Side-chain replacements in a nanobody against a PaaI family thioesterase

The target was a PaaI family thioesterase from Bacteroidales.

Target sequence: MEEKEHIHYDQFAKNSGIKLVEAKNGEAIAKMEIRNMHLNGLNLVHGGALFTLADFTLGAAVNSLGGAHVTMSASIHYVKSAKEGTLIGISKQVSAGRTIATYDVEIRLEATNDLIAIVRGNSFKKS

Starting nanobody, numbered sequentially rather than by an antibody scheme: EVQLVESGGGLVQAGGSLRLSCVASGITLLSRFLAWYRQPPGNERDWVATIIRSYAKAADSVKGRFTVSRDNAKNTLYLQMNSLEPEDTATYYCWDTDNKIWGQGTLVTVSS

Folding the sequences together gives this model.
């Protein structure tokens, strides 16, 4: 799927500082440098920011197969807190049918490779 | 069984270059989180560089001097080290995040 098309649509991801590293063959990697705007009241990365990175990564992965897809459902598990550095979202396709695909996305710290969060999500092909 | 074996370390003068190799067996490197770490004498292991698929990043302390890469056909991870400084002296390890396995390490000594 074409990165330019999704960047024009996803203003929330753009304003969150999420950048696509790669999206091809049904897989994607994205990154987000942690900034003050991402922190919660305990000065830790907000769970919503982690979810946004994961959802962007999932969307980039599935849309690289062609068509337009939306996230239908997703669950996130927060494994470890993070407060600084760069977060990497890494997709792993679990299955992909014509209409529904299932992905795992891991969120990891670039410098330590620590697992910060795991997402399992399902996408639905709109067109 | 997964094994990682580093090589290419040695003694080098400041300003010199070395290329470290990490040969993997028991796994295919293609989609793995792989990293280089180093342990200076008397210190803890520090992150040096990470590679996953097309994404590669080096720590700020070595940015512009060290480059991580891999050759999937040879199942080998590389660390190209240029403009070496005495502070780069350390044992260098490769790390497979998924299996949580370290290599044996290869010593790099940079003399002034």
């Amino acid at each position: 799927m074409e990165e330019k098309e999704h960047i024009h649509y996803d203003q929330f991801a753009k304003n969150s500082g999420i950048k696509l590293v790669e999206a091809k063959n049904g897989e994607a990697i994205a990154k987000m440098e942690i900034r003050n705007m991402h922190l919660n009241g305990l000065n830790l990365v907000h769970g919503g920011a982690l979810f946004t990175l994961a959802d962007f990564t999932l969307g980039a992965a599935v849309n690289s197969l062609g068509g337009a897809h939306v996230t239908m459902s997703a669950s996130i598990h927060y494994v470890k807190s993070a407060k600084e550095g760069t977060l990497i979202g890494i997709s792993k396709q679990v299955s992909a049918g014509r209409t529904i695909a299932t992905y795992d996305v891991e969120i990891r710290l670039e410098a330590t490779n620590d697992l910060i969060a795991i997402v399992r999500g399902n996408s639905f092909k709109k067109s | 069984e997964v094994q990682l074996v580093e090589s290419g370390g040695g003694l080098v003068q400041a300003g010199g270059s070395l290329r470290l190799s990490c040969v993997a067996s028991g796994i295919t490197l293609l989609s793995r989180f792989l990293a280089w770490y180093r342990q200076p004498p008397g210190n803890e292991r520090d992150w040096v560089a990470t590679i996953i698929r097309s994404y590669a990043k080096a720590a700020d302390s070595v940015k512009g001097r060290f480059t991580v890469s891999r050759d999937n056909a040879k199942n080998t991870l590389y660390l190209q080290m240029n403009s070496l400084e005495p502070e780069d002296t350390a044992t260098y390890y490769c790390w497979d995040t998924d299996n949580k396995i370290w290599g044996q390490g290869t010593l790099v000594t940079v003399s002034s």

Every structure and binding outcome described here is a computed prediction, not a measurement.

The first step made the replacement K57->H in the nanobody's CDR2, where the lysine had rested against target E110. The variant outperformed the starting design in silico and became the template. H57 touched both I88 and E110 of the target. The pose shifted, bringing nanobody W47 against target T112 and N113 and nanobody R53 into a salt bridge with target E22, while some other contacts were lost. A shorter side chain may have let CDR2 settle more favorably.

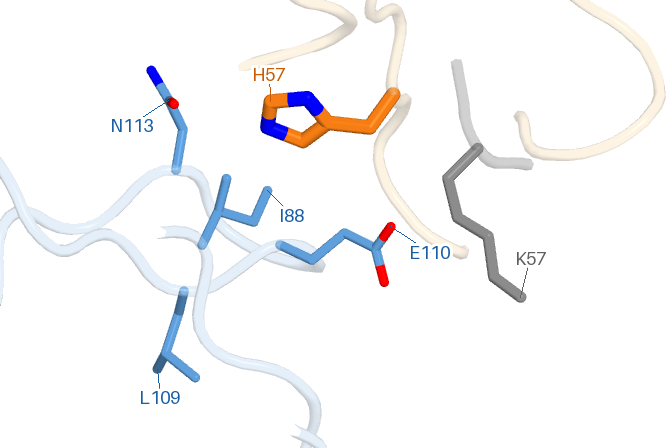
K57->H near target I88, L109, E110 and N113, with the old side chain in gray, the new one in orange and target residues in blue. These views use one predicted model apiece and draw its polar contacts as dashes; a bond that most other predictions lack is treated as absent in the text.

The second step combined F33->M in CDR1 with I52->F in CDR2. F33 had contacted target I90, and I52 had lain against target I29 and I90. Predicted binding was improved, and both replacements entered the template. In a shifted pose, M33 met target N113 and F52 covered the two isoleucines. Nanobody Y37 and T50 gained hydrogen bonds to the target backbone at A111 and E110, respectively. An aromatic ring plausibly suited the hydrophobic strand surface, although neither replacement was tested alone.

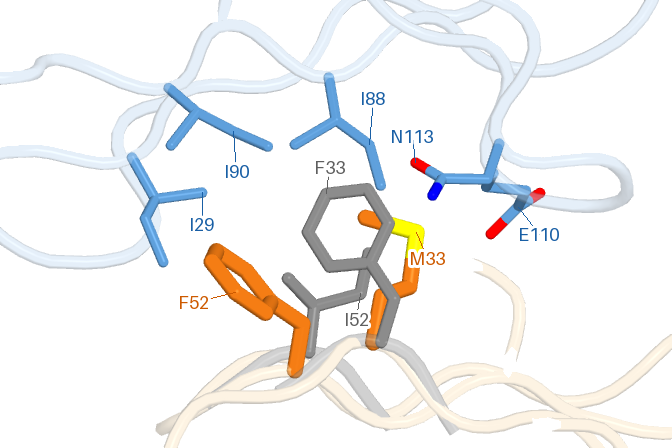
F33->M and I52->F near target I29, I88, I90, E110 and N113, with the old binder laid onto the new pose.

Next came T50->I and Y55->W in CDR2, together with T97->V in CDR3. T50 had hydrogen-bonded to the backbone of target E110, and T97 to target N113. Y55 had nestled against target V21, K31, I88 and E110, with a hydrogen bond to the last. Computed binding went down sharply, and the template was kept. The variant could not be placed reliably on the target. All three replacements removed a hydrogen-bonding hydroxyl, a likely cost that could not be divided among them.

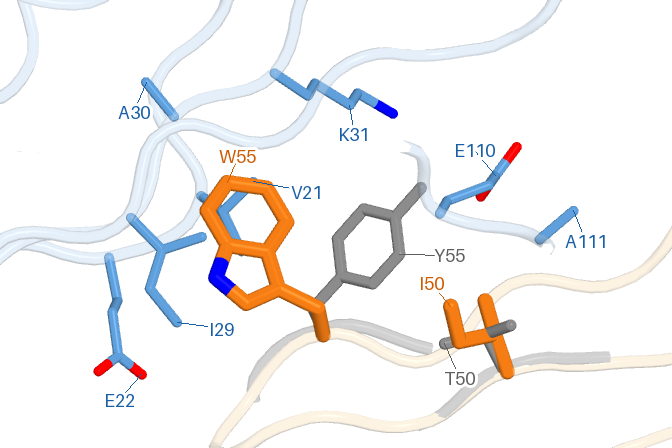
Y55->W and T50->I near target V21, E22, I29, K31, E110 and A111, with the variant laid onto the template's pose.

The fourth step made T97->N alone, changing the CDR3 threonine that both touched and hydrogen-bonded to target N113. This variant underperformed the template badly in silico and was set aside. No dependable pose emerged. Since asparagine can also form hydrogen bonds, polarity was apparently not enough, and the site probably favored threonine's compact, branched shape with its hydroxyl close to the backbone.

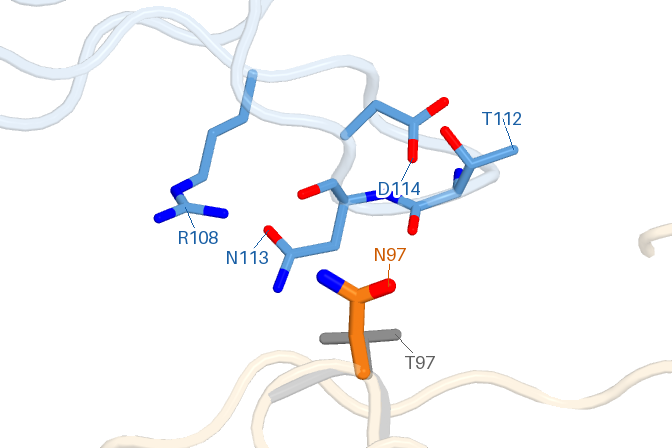
T97->N near target R108, T112, N113 and D114, with the variant laid onto the template's pose.

The fifth step paired S54->N with Y55->V in CDR2. S54 had formed a hydrogen bond with target E22, while Y55 spanned the target's V21, K31, I88 and E110. The pair was expected to reduce affinity greatly and was not retained. The modeled orientation was uncertain. Valine lacks the reach and hydroxyl of tyrosine, and asparagine may have fitted the serine's place poorly.

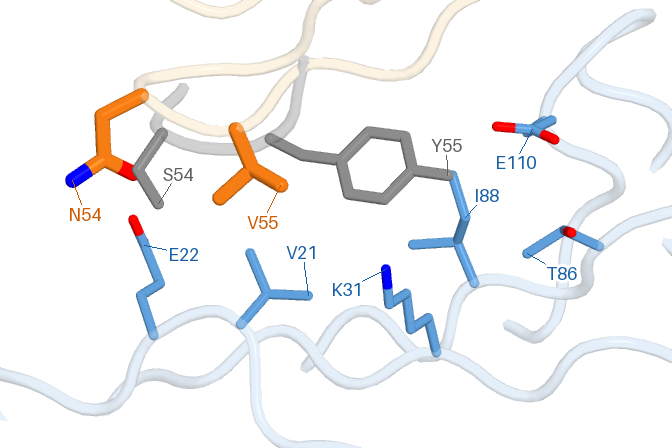
Y55->V and S54->N near target V21, E22, K31, T86, I88 and E110, with the variant laid onto the template's pose.

Y55->V was then combined with D98->S in CDR3. Here the residues replaced were the tyrosine bridging the target's strands and E110, and an aspartate hydrogen-bonded to target N113. Predicted binding was much reduced, leaving the template in place. Again no trustworthy complex was obtained. The replacement shared with the previous step made loss of the tyrosine the simplest explanation, without clearing either partner.

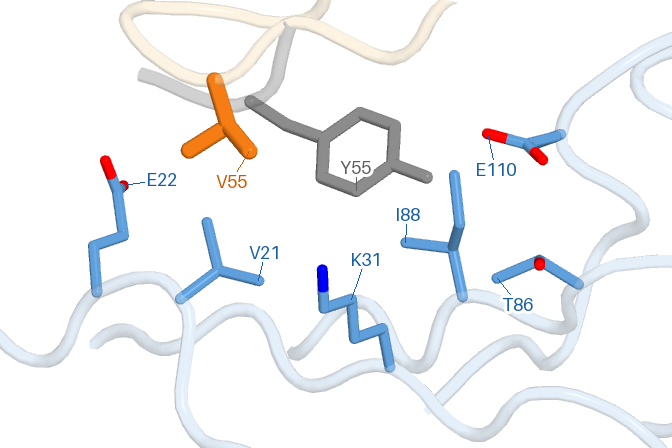
Y55->V near target V21, E22, K31, T86, I88 and E110, with the variant laid onto the template's pose.

The seventh step introduced F52->M and S54->D in CDR2. F52 had covered target I29 and I90, and S54 had bonded to target E22. Computed binding went down, so the template stood. M52 still reached both isoleucines. D54 formed a salt bridge with target K24 but sat near the negative charge of target E22, and the shifted pose lost the bond from nanobody Y37 to target A111. Repulsion may have outweighed the new ion pair, though removing the ring could also have contributed.

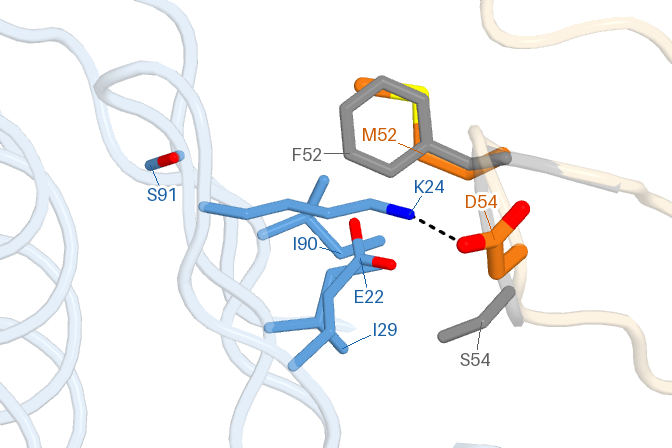
F52->M and S54->D near target E22, K24, I29, I90 and S91, with the old binder laid onto the new pose.

In the eighth step, CDR2 received R53->K and Y55->R. R53 had formed a salt bridge with target E22 and leaned on target I29, while Y55 had supplied broad packing and a bond to target E110. The variant fell far below the template in silico and was dropped. Its position on the target was unresolved. Positive charges near the two glutamates apparently did not suffice, perhaps because these flexible side chains could not reproduce the original packing.

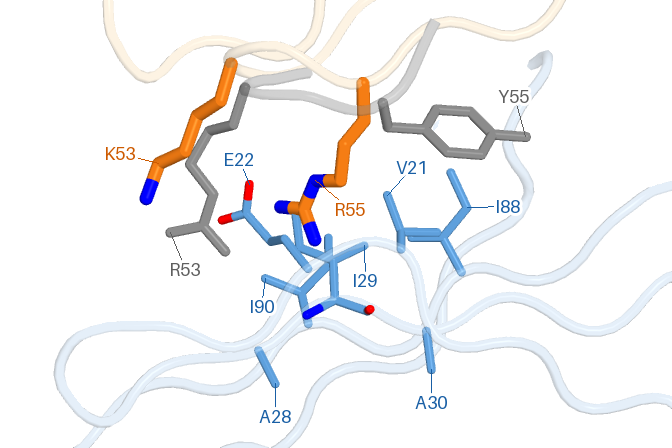
Y55->R and R53->K near target V21, E22, A28, I29, A30, I88 and I90, with the variant laid onto the template's pose.

The ninth step exchanged two CDR2 rings through F52->Y and Y55->H. F52 had touched target I29 and I90, and Y55 target V21, K31, I88 and E110. Predicted binding was strongly reduced, and neither replacement was kept. Y52 retained only target I90, and H55 touched only target I29. The pose moved, breaking the bonds from nanobody Y37 and T50 to the target backbone. Histidine was probably too short to stand in for tyrosine, and the added hydroxyl at 52 may have suited its hydrophobic surroundings poorly.

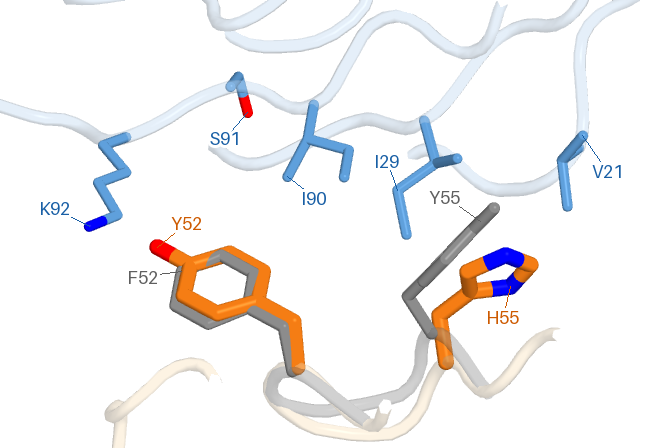
Y55->H and F52->Y near target V21, I29, I90, S91 and K92, with the old binder laid onto the new pose.

The tenth step brought together T50->I, S54->L and D98->Y. The original nanobody residues had hydrogen-bonded to the target's E110 backbone, E22 and N113, respectively. Computed binding dropped steeply, and the template was unchanged. No convincing pose was found. Putting larger, more hydrophobic side chains at three polar contacts probably sacrificed hydrogen bonds and crowded the interface.

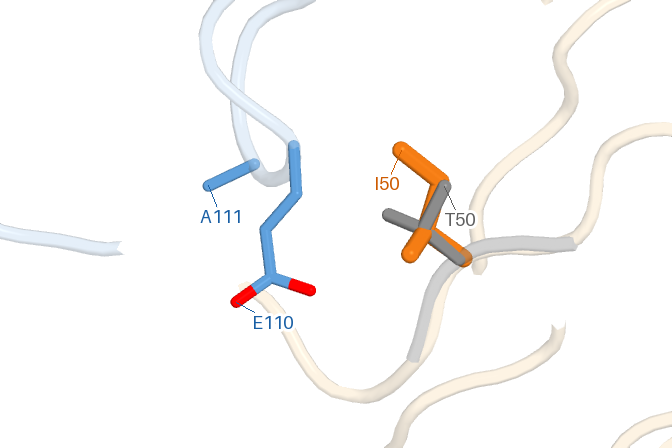
T50->I near target E110 and A111, with the variant laid onto the template's pose.

The single replacement M33->T followed, at the CDR1 residue that had rested on target N113. It underperformed in silico, and methionine stayed. T33 only grazed target K92. As the pose shifted, nanobody Y37 and T50 lost their bonds to the target backbone, although T50 found target N113. The longer methionine may have helped hold the nanobody in register with this loop.

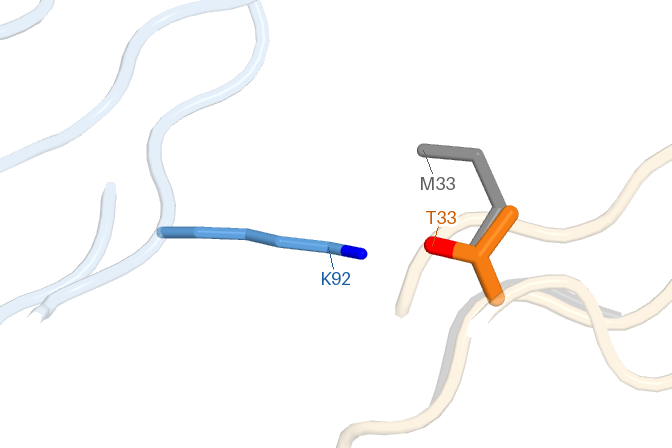
M33->T near target K92, with the old binder laid onto the new pose.

The twelfth step made T50->V and S54->R, replacing the CDR2 hydroxyls bonded to the target's E110 backbone and E22. A large loss of affinity was predicted, and the variant was discarded. It had no reliable placement. Valine has threonine's shape but cannot make its hydrogen bond, and arginine may have been too long for position 54 despite a charge complementary to the glutamate. Either could have accounted for the loss.

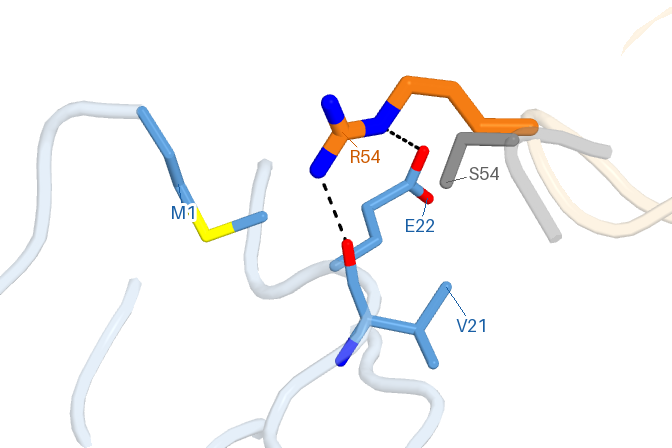
S54->R near target M1, V21 and E22.

The thirteenth step tested R53->L with Y55->N in CDR2. R53 had engaged target E22 and I29, and Y55 had linked target V21, K31 and I88 with E110. Predicted binding was far weaker than that of the template, which was retained. The model gave no credible arrangement. Leucine could not form the salt bridge and asparagine offered little packing surface, so two neighboring anchors were probably weakened together.

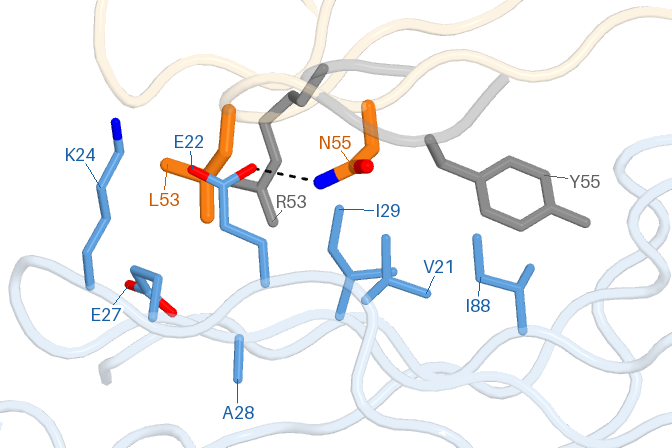
Y55->N and R53->L near target V21, E22, K24, E27, A28, I29 and I88.

The fourteenth step joined Y55->V to T97->H, changing the nanobody residues hydrogen-bonded to target E110 and N113. The combination was expected to reduce affinity severely and was not carried forward. Its pose remained undetermined. The result agreed with earlier losses at both positions, and suggested that histidine did not make up for the missing threonine and tyrosine contacts.

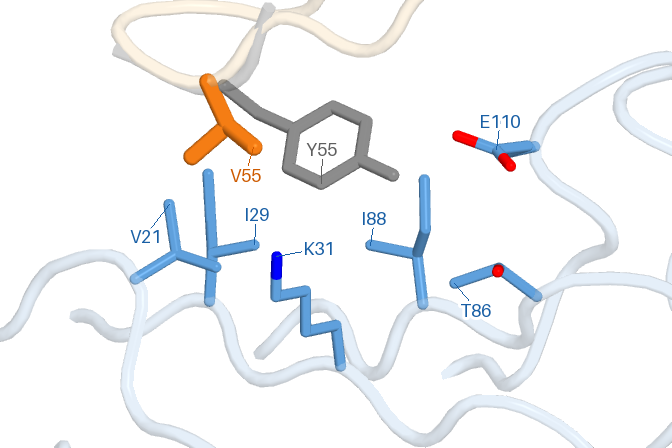
Y55->V near target V21, I29, K31, T86, I88 and E110, with the variant laid onto the template's pose.

The fifteenth step combined R32->K in CDR1 with D98->E in CDR3. R32 had made no persistent contact with the target, whereas D98 had hydrogen-bonded to target N113. Computed binding went up markedly, and this variant became the template. K32 also had no lasting contact, and E98 merely brushed target N113. Both replacements preserved charge, and the contacts did not explain the gain or show which was responsible.

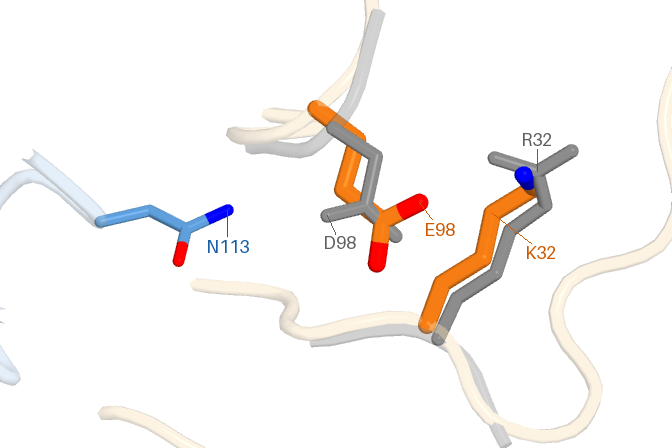
D98->E and R32->K near target N113.

The sixteenth step applied Y55->W and E98->D. Y55 had kept its packing on target V21, K31 and I88 and its bond to target E110, while E98 had lain just within reach of target N113. The variant greatly underperformed the new template in silico and was rejected. No well-defined complex resulted. Aspartate at 98 had allowed a defined pose before, so suspicion fell mainly on tryptophan, which is bulkier than tyrosine and lacks its hydroxyl.

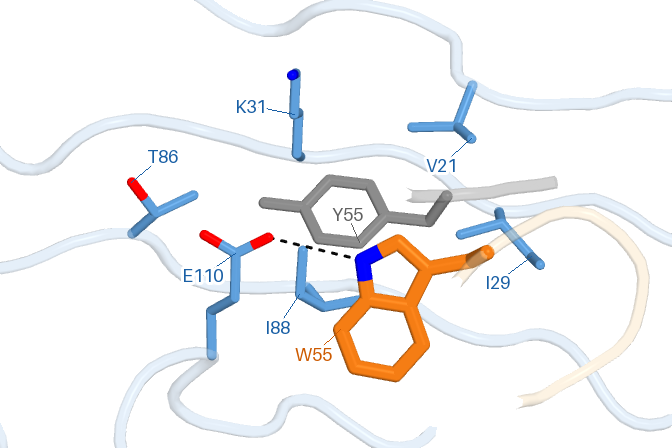
Y55->W near target V21, I29, K31, T86, I88 and E110.

The seventeenth step made H57->S in CDR2, with N99->D and K100->N in CDR3. H57 had touched and hydrogen-bonded to target E110, N99 had no regular contact, and K100 had skimmed target T112 and D114. Predicted binding was improved, and all three were adopted. S57 kept a hydrogen bond to target E110, while D99 and N100 made no stable contacts. A small hydroxyl side chain apparently sufficed at 57, but the contacts did not reveal the source of the gain.

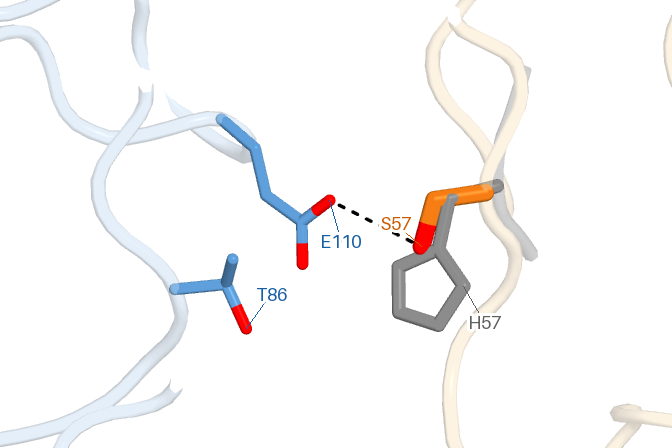
H57->S near target T86 and E110.

This variant was the best overall, with a confidently modeled interface and much better predicted binding than the starting nanobody. It carried R32->K, F33->M, I52->F, K57->S, D98->E, N99->D and K100->N.

Final sequence: EVQLVESGGGLVQAGGSLRLSCVASGITLLSKMLAWYRQPPGNERDWVATIFRSYASAADSVKGRFTVSRDNAKNTLYLQMNSLEPEDTATYYCWDTEDNIWGQGTLVTVSS

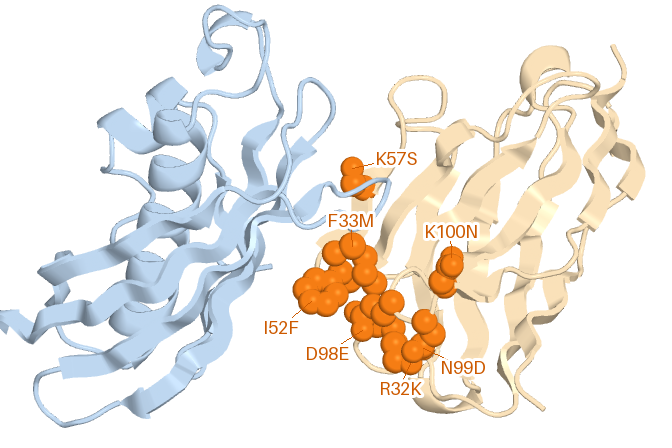
The final complex, with the target in pale blue, the nanobody in pale orange and side chains that differ from the start as orange spheres.

The predictions favored a binder that covered the target's hydrophobic strand surface and hydrogen-bonded to the loop from E110 to N113. CDR2 carried much of this interface. Nanobody F52 supplied a nonpolar ring over target I29 and I90, while Y55 reached across target V21, K31 and I88 to bond with E110. Target E22 was met by the positive charge of nanobody R53 and the small hydroxyl side chain of S54. Along the loop, the favored partners were the hydroxyls of nanobody Y37, T50, S57 and T97, supported by packing from M33, W47 and W95.

The predictions argued against replacing nanobody T97 with asparagine or shortening M33 to threonine, each of which was tested alone. Every variant that altered T50, R53, S54 or Y55 also lost predicted binding, though always with other replacements present. They therefore favored keeping the tyrosine at 55 and avoiding nonpolar or bulky substitutes for the small hydrogen-bonding residues, as well as a negative charge beside target E22. The more promising places for variation were position 57 and the lightly engaged positions 32 and 98 to 100.